Designing a minibinder for a HEPN domain protein

The binder covers a mostly helical surface, mixing charged side chains with nonpolar patches, on a SAV-6107-like HEPN domain-containing protein from Nocardiaceae.

Target sequence: MFEVMTNPVTGPTSGNSGKRGDVRNPASRRGSVLLDRADALLAQSVGAGGPADRFHSAYLAALRGAGAVLAAEGPAAGSKRTRTRNAWVLMAGAAPEFANWADYFAGHSGTRAAIEAGMSRTLTDLEADEFFVEVGRFLQAVEDHIGRGAGLDLRAS

Starting binder, 66 residues: MSVEEVREAFAEAAKSPSAAEAYRKMQEALEAIDEEFERLPSTASTRRRMREILFIAREYFSLFEN

Predicted structure:
């Protein structure tokens, strides 16, 4: 009488062992993982006691965001465009929508290098806080980009 | 955890008798936020709310740094 075609088959691919995964697309899933890591680093930036540490944690969060863009564009996008491993160049090549963001972050590469070398005395609280805000805005843009591909998430209403 | 609840927690911490005490309580509030979000689903909605909350938290921390 009843058809058994309607049984909800959960495939043997039970790889959803992370905290969460709202999309079955592997590229979107990797992007979500990277965005979770980015937000953790952004939270670390909030509580860091000095502007150099705040900037550095926020910069690392932005790198995770670039990784999420690359993951969403697929495995070959970043490796075919240039011979560089520069995350901002790779992001701009893979997703032109992010080219202005890539320029913005690339402009901060020198500041990050100085901090890692212990030469970060010129960074002000204002500069670090402005950078923090821009990283948050960037991560929102990355989130929207990834969600557009799925069509399952509500974007800003 | 709602944005309103977060704002109330940071406002309460900021009323502490000294700046050092306020700063310590704000650090505790931030830690509680991080723990709460670790228990939530990994969704765009959850991450958007977290980012809104982090903006609020940063505003309060900046009051003691400027």
């Amino acid at each position: 009488m009843f058809e058994v075609m309607t049984n909800p088959v959960t495939g043997p691919t039970s790889g959803n062992s992370g905290k969460r995964g709202d999309v079955r697309n592997p590229a979107s899933r990797r992007g979500s993982v990277l965005l979770d890591r980015a937000d953790a680093l952004l939270a670390q930036s909030v509580g860091a006691g000095g502007p150099a540490d705040r900037f550095h944690s926020a910069y690392l969060a932005a790198l995770r965001g670039a990784g999420a863009v690359l993951a969403a564009e697929g495995p070959a996008a970043g490796s075919k465009r240039t011979r560089t491993r520069n995350a901002w160049v790779l992001m701009a090549g893979a997703a032109p929508e992010f080219a202005n963001w890539a320029d913005y972050f690339a402009g901060h590469s020198g500041t990050r290098a100085a901090i890692e070398a212990g030469m970060s005395r010129t960074l002000t609280d204002l500069e670090a806080d402005e950078f923090f805000v821009e990283v948050g805005r960037f991560l929102q843009a990355v989130e929207d980009h990834i969600g557009r591909g799925a069509g399952l998430d509500l974007r800003a209403s | 955890m709602s944005v309103e609840e977060v704002r109330e927690a940071f406002a309460e911490a900021a009323k502490s008798p000294s700046a050092a005490e306020a700063y310590r309580k704000m650090q505790e509030a931030l830690e509680a936020i991080d723990e709460e979000f670790e228990r939530l689903p990994s969704t765009a909605s959850t991450r958007r709310r977290m980012r809104e909350i982090l903006f609020i938290a940063r505003e309060y921390f900046s009051l003691f740094e400027n």

All structures and effects on binding here are computed, not measured, and reflect how a structure prediction model judges the interface.

What does D34L, in the binder's second helix, do?

Prediction: Computed binding goes up sharply. The aspartate has no steady partner, whereas leucine rests against target A43, probably extending the nonpolar interface. Although binder R58 stops packing against target V46, this becomes the best design so far, the base for each new trial until surpassed.

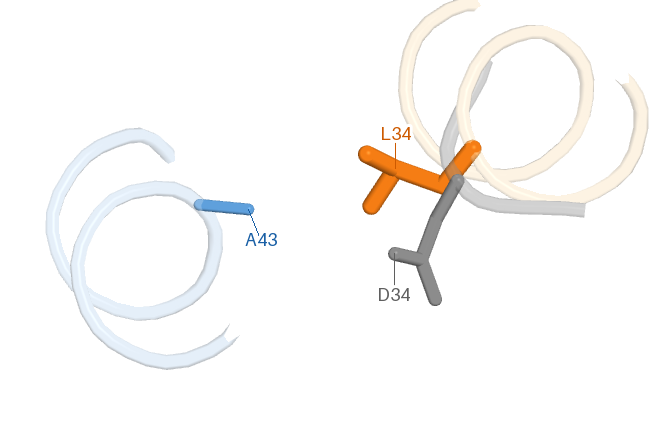
D34L beside target A43, with the old side chain gray, the new one orange and the target blue. Here and below, any dashes link polar atoms that lie close in one sampled model; the text counts only contacts that most of the models share.

What if R58E reverses a charge in the third helix?

Prediction: This is expected to reduce affinity greatly, so R58 stays. Arginine forms a salt bridge with target D129, hydrogen-bonds to the V46 backbone and lies against F132. The variant cannot be placed reliably, plausibly because glutamate loses those bonds and repels D129.

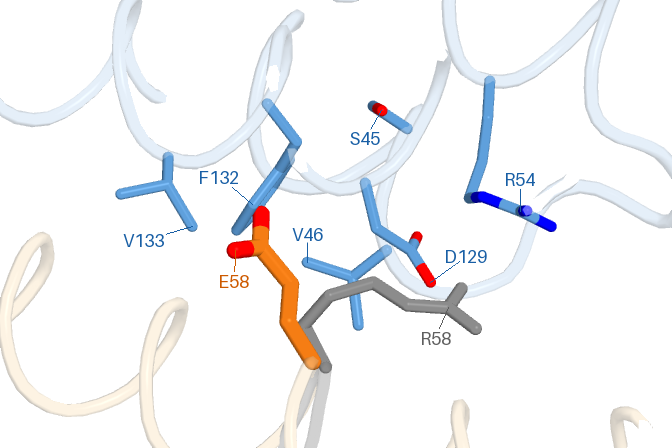
R58E overlaid on the earlier pose, near target V46, R54, D129 and F132.

How does A44V, at the start of the third helix, fare?

Prediction: Computed binding is essentially unchanged, and alanine stays. Both side chains meet target E143, so the extra bulk finds no new partner. Binder R47 also loses its hydrogen bond to target S32.

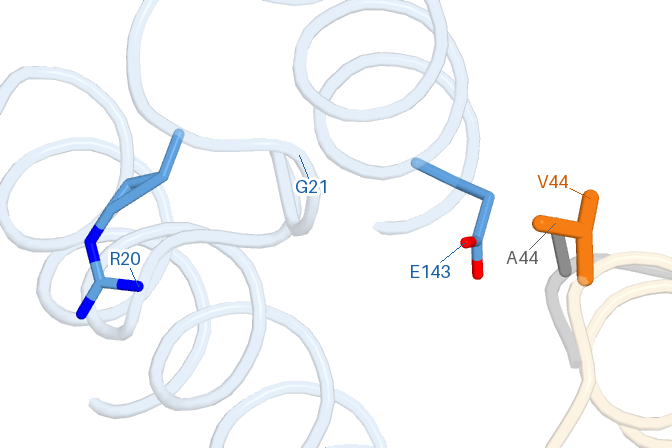
A44V with target R20, G21 and E143.

What comes of E8R/R48K/E65D?

Prediction: The set is expected to enhance affinity and is carried forward. Binder K48 contacts target Q140, replacing the arginine's contact with E143 and salt bridge to D144. In the binder's tail, D65 keeps the salt bridge to target R54 and now lies against D125, though close to the like charge of D129 as well. Binder M50 gains contact with target D39, while position 8 has no steady partner either way. No single change can be credited.

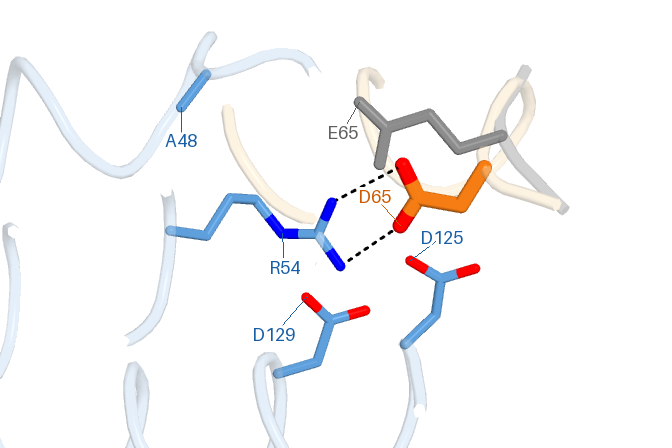
E65D with target R54, D125 and D129.

What about S42D, in the loop before the third helix?

Prediction: Computed binding drops steeply, and serine is retained. Its hydroxyl hydrogen-bonds to target D36. No dependable pose emerges for the variant, but aspartate would likely replace that bond with repulsion between two acids.

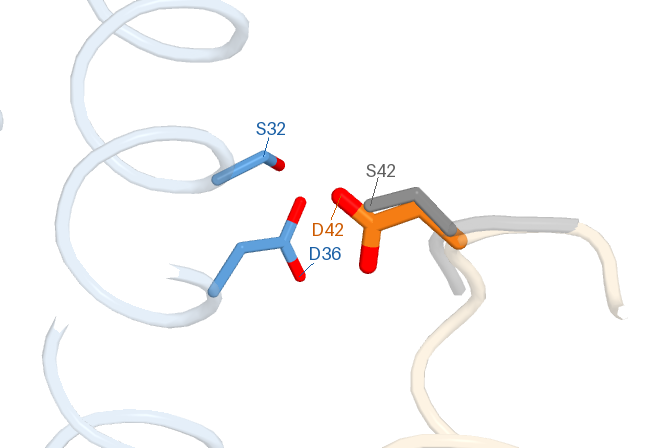
S42D overlaid on the earlier pose, beside target S32 and D36.

How does the third helix respond to R47K/L54Q/R58Y?

Prediction: A large loss of affinity is expected, and the set is dropped. Binder R47 bridges target D36 and E143, binder L54 nestles against target L42, A43 and V46, and binder R58 pairs with target D129. The new pose is uncertain. Disturbed charge pairs or a polar amide on a nonpolar patch could each be responsible.

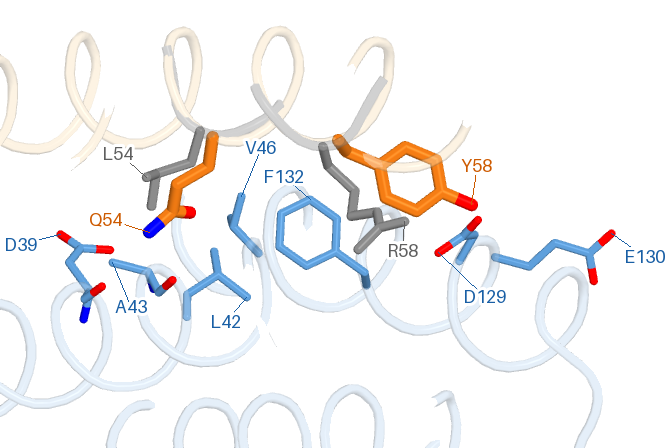
R58Y and L54Q overlaid on the earlier pose, near target L42, A43, V46 and D129.

What happens with the consecutive changes S42G/T43D/A44P?

Prediction: Computed binding goes down a long way, so none is kept. Glycine only grazes target D36, losing the serine's hydrogen bond. Binder position 43 still has no steady partner, and P44 meets target E143 as alanine does. The binder shifts, and its F55 leaves target V133. The lost bond may matter, as may the effects of glycine and proline on backbone shape.

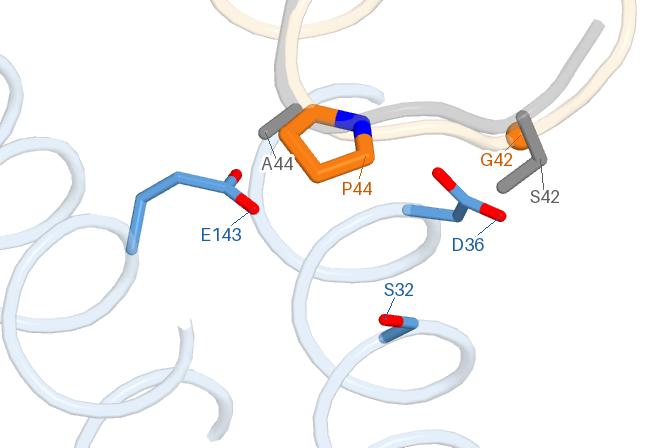
S42G and A44P with target S32, D36 and E143.

Where does T43I/R47H/F55Y lead?

Prediction: It is expected to reduce affinity strongly and is set aside. Beforehand, binder T43 has no steady contact and F55 touches target V133. The variant finds no convincing position. One possible cause is that histidine, short and mostly neutral, cannot replace the salt bridges from binder R47 to target D36 and E143.

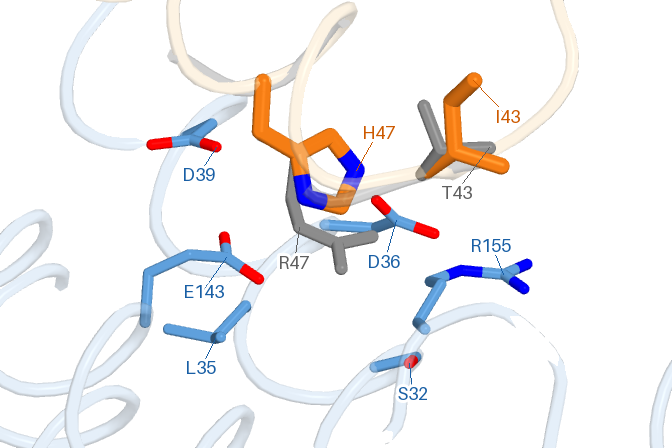
R47H and T43I overlaid on the earlier pose, near target S32, D36 and E143.

What is the effect of T43Q/A57V/D65H?

Prediction: Computed binding falls far below the best design so far, which stands. Histidine removes the acid that pairs with target R54, and valine adds bulk where binder A57 just brushes target V46. Binder T43 has no steady contact to lose. With the pose unresolved, the cause remains open.

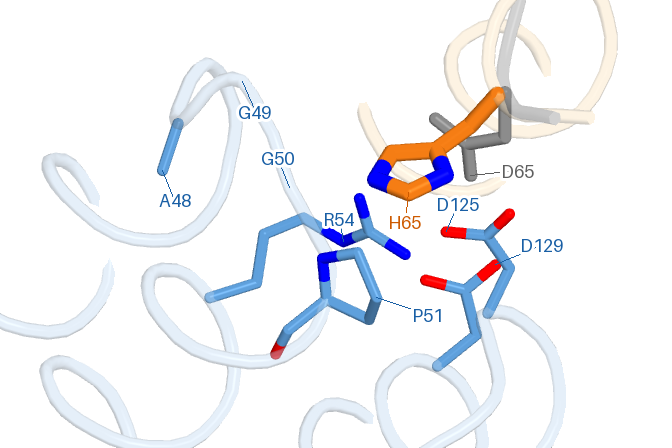
D65H overlaid on the earlier pose, near target R54, D125 and D129.

How does R47N/F61W/D65S compare?

Prediction: Much lower affinity is expected, and the changes are discarded. Neutral residues replace the binder's partners for target D36, E143 and R54, while tryptophan enlarges a ring that sits against target V46 and G47. The modelled placement is unreliable, but losing salt bridges at both ends of the helix is a reasonable explanation.

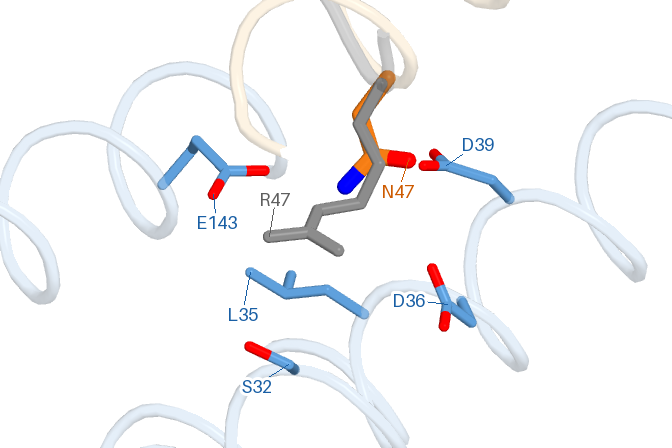
R47N overlaid on the earlier pose, near target L35, D36 and E143.

And Q27N/A44I/F61Y?

Prediction: Computed binding goes down heavily, with no trustworthy pose, so the set is left behind. Asparagine may be too short for the hydrogen bond that binder Q27 makes to the target G47 backbone. Isoleucine adds bulk by target E143, and tyrosine adds a hydroxyl to the ring by V46 and G47. The trial cannot separate these effects.

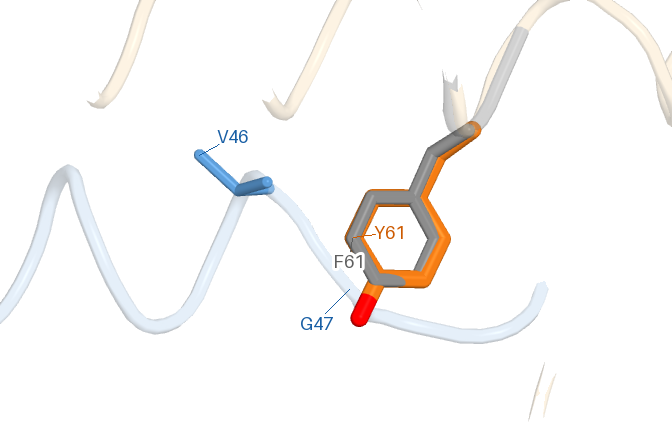
F61Y overlaid on the earlier pose, beside target V46 and G47.

What does Y23R/K25R/M50L bring?

Prediction: Computed binding goes up, making this the best design so far. In the second helix, R23 keeps the tyrosine's hydrogen bond to the target G47 backbone, while position 25 still lacks a steady partner. In the third, L50 touches target D39 more lightly than methionine does. Binder Q27 loses its own bond to target G47. These contacts do not explain the gain.

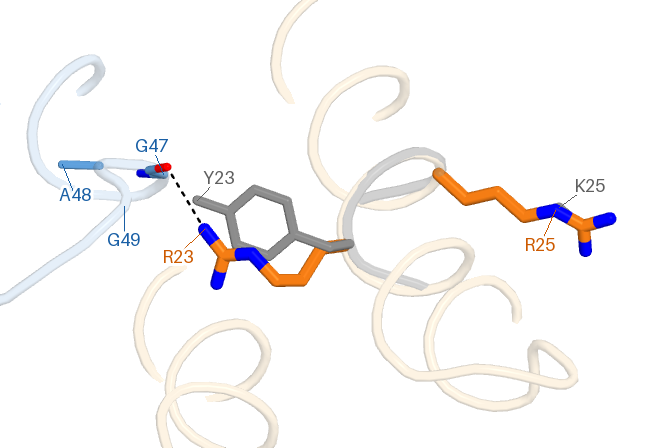
Y23R and K25R near target G47, A48 and G49, with the old binder overlaid on the new pose.

What follows from L30A/R39L/F61Y?

Prediction: The combination is expected to reduce affinity substantially and is not adopted. Alanine loses the contact of binder L30 with target V46, and binder L39 loses the arginine's faint touch on target P12. Y61 still lies against target V46 and G47. Thinner nonpolar cover over V46 is a plausible cause, though the added hydroxyl may also cost something.

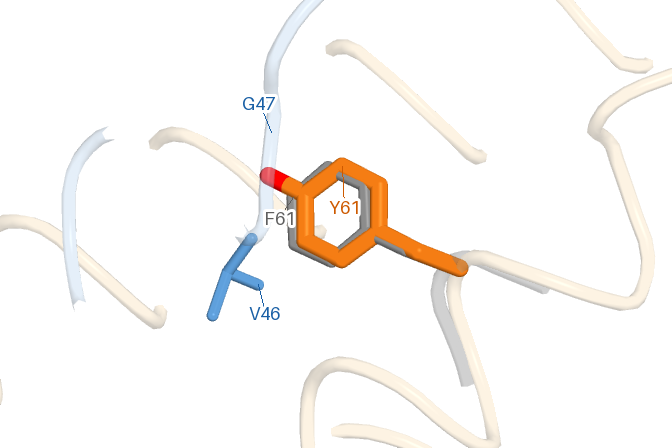
F61Y with target V46 and G47.

How does Q27R/F55V/Y60F turn out?

Prediction: Computed binding holds about level, and the set is not taken up. Binder F55 lies across target F132, V133 and G136, whereas valine only skims F132. Binder position 27 still brushes target G47, and position 60 has no steady contact. Binder R58 gains packing against target D129, while binder R23 loses its bond to target G47 and binder R47 its packing against target D36. The ring at 55 seems dispensable, at least in this combination.

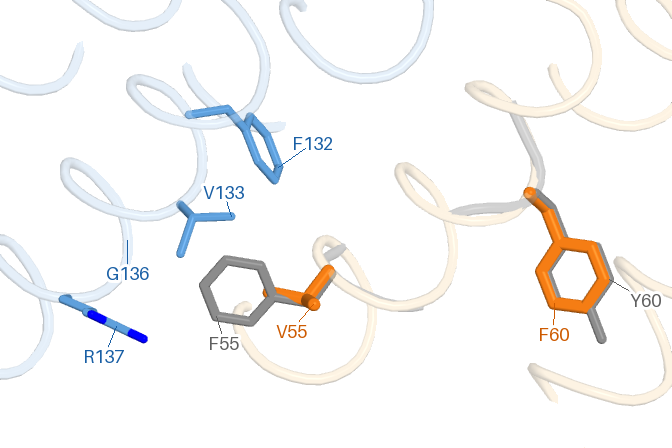
F55V and Y60F with target F132, V133, G136 and R137.

What results from R47E/L54M/A57L?

Prediction: Affinity is expected to fall sharply, so the earlier residues stay. Glutamate would face the target acids D36 and E143, which arginine pairs with. Methionine reshapes the contact with target L42, A43 and V46, and leucine at 57 may crowd V46. Repulsion is a likely contributor, though there is no firm pose to confirm it.

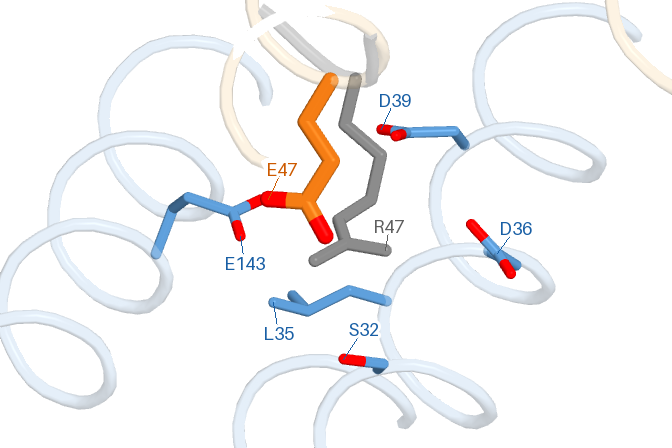
R47E overlaid on the earlier pose, near target D36, D39 and E143.

What if the binder carries Q27F/P41F/F55M?

Prediction: Computed binding goes down greatly, and the set is rejected. Large rings replace binder Q27 and P41, which only graze target G47 and K19 respectively, and methionine replaces the ring on target F132, V133 and G136. The variant's placement is doubtful. Crowding or a loop loosened by losing proline might contribute.

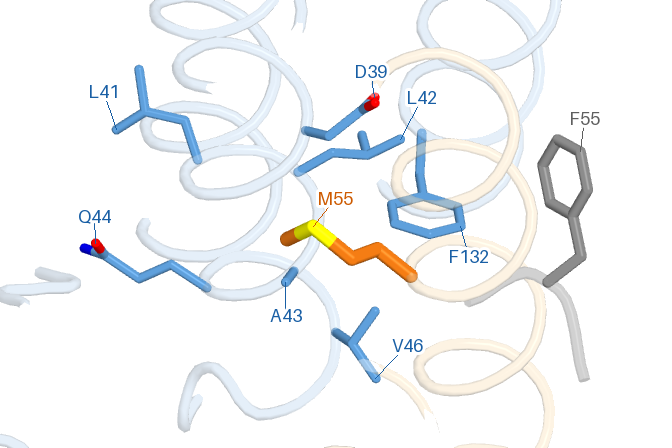
F55M overlaid on the earlier pose, near target L42, V46 and F132.

Which design is best overall?

It carries E8R/Y23R/K25R/D34L/R48K/M50L/E65D. Its computed binding is far above the starting design's, and its interface is predicted with confidence.

Final sequence: MSVEEVRRAFAEAAKSPSAAEARRRMQEALEAILEEFERLPSTASTRKRLREILFIAREYFSLFDN

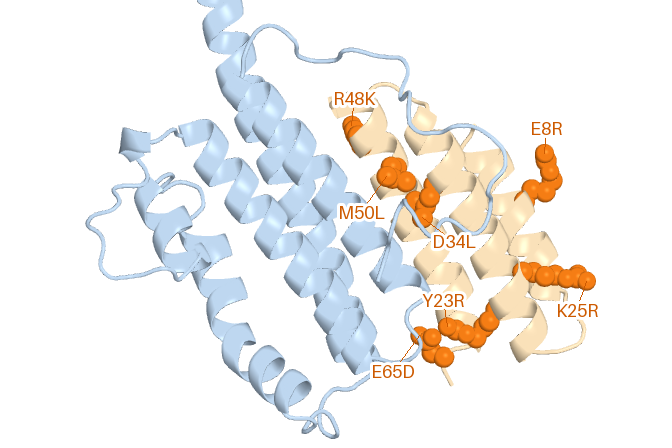
The final complex, with the target pale blue, the binder pale orange and side chains that differ from the start as orange spheres.

What does this target want from a binder?

The predictions favor nonpolar cover over target L42, A43 and V46, supplied by binder L30, L34, L54 and F61. Leucine at 34 is the only gain traced to a single change. Around this patch they favor complementary charges: binder R47 for target D36 and E143, binder R58 for target D129, and an acid at binder 65 for target R54. Binder R51 pairs with target D39 and E143, but is never varied. Hydrogen-bond donors complete the modelled interface, with binder S42 reaching target D36 and binder R23 the target G47 backbone. Valine appears tolerated at binder 44 and, in one combination, at 55.

The predictions argue most directly against acids at binder 42 and 58. On the weaker evidence of combined changes, they also discourage replacing binder R47 or L54, shrinking L30, enlarging F61 or removing the negative charge at 65.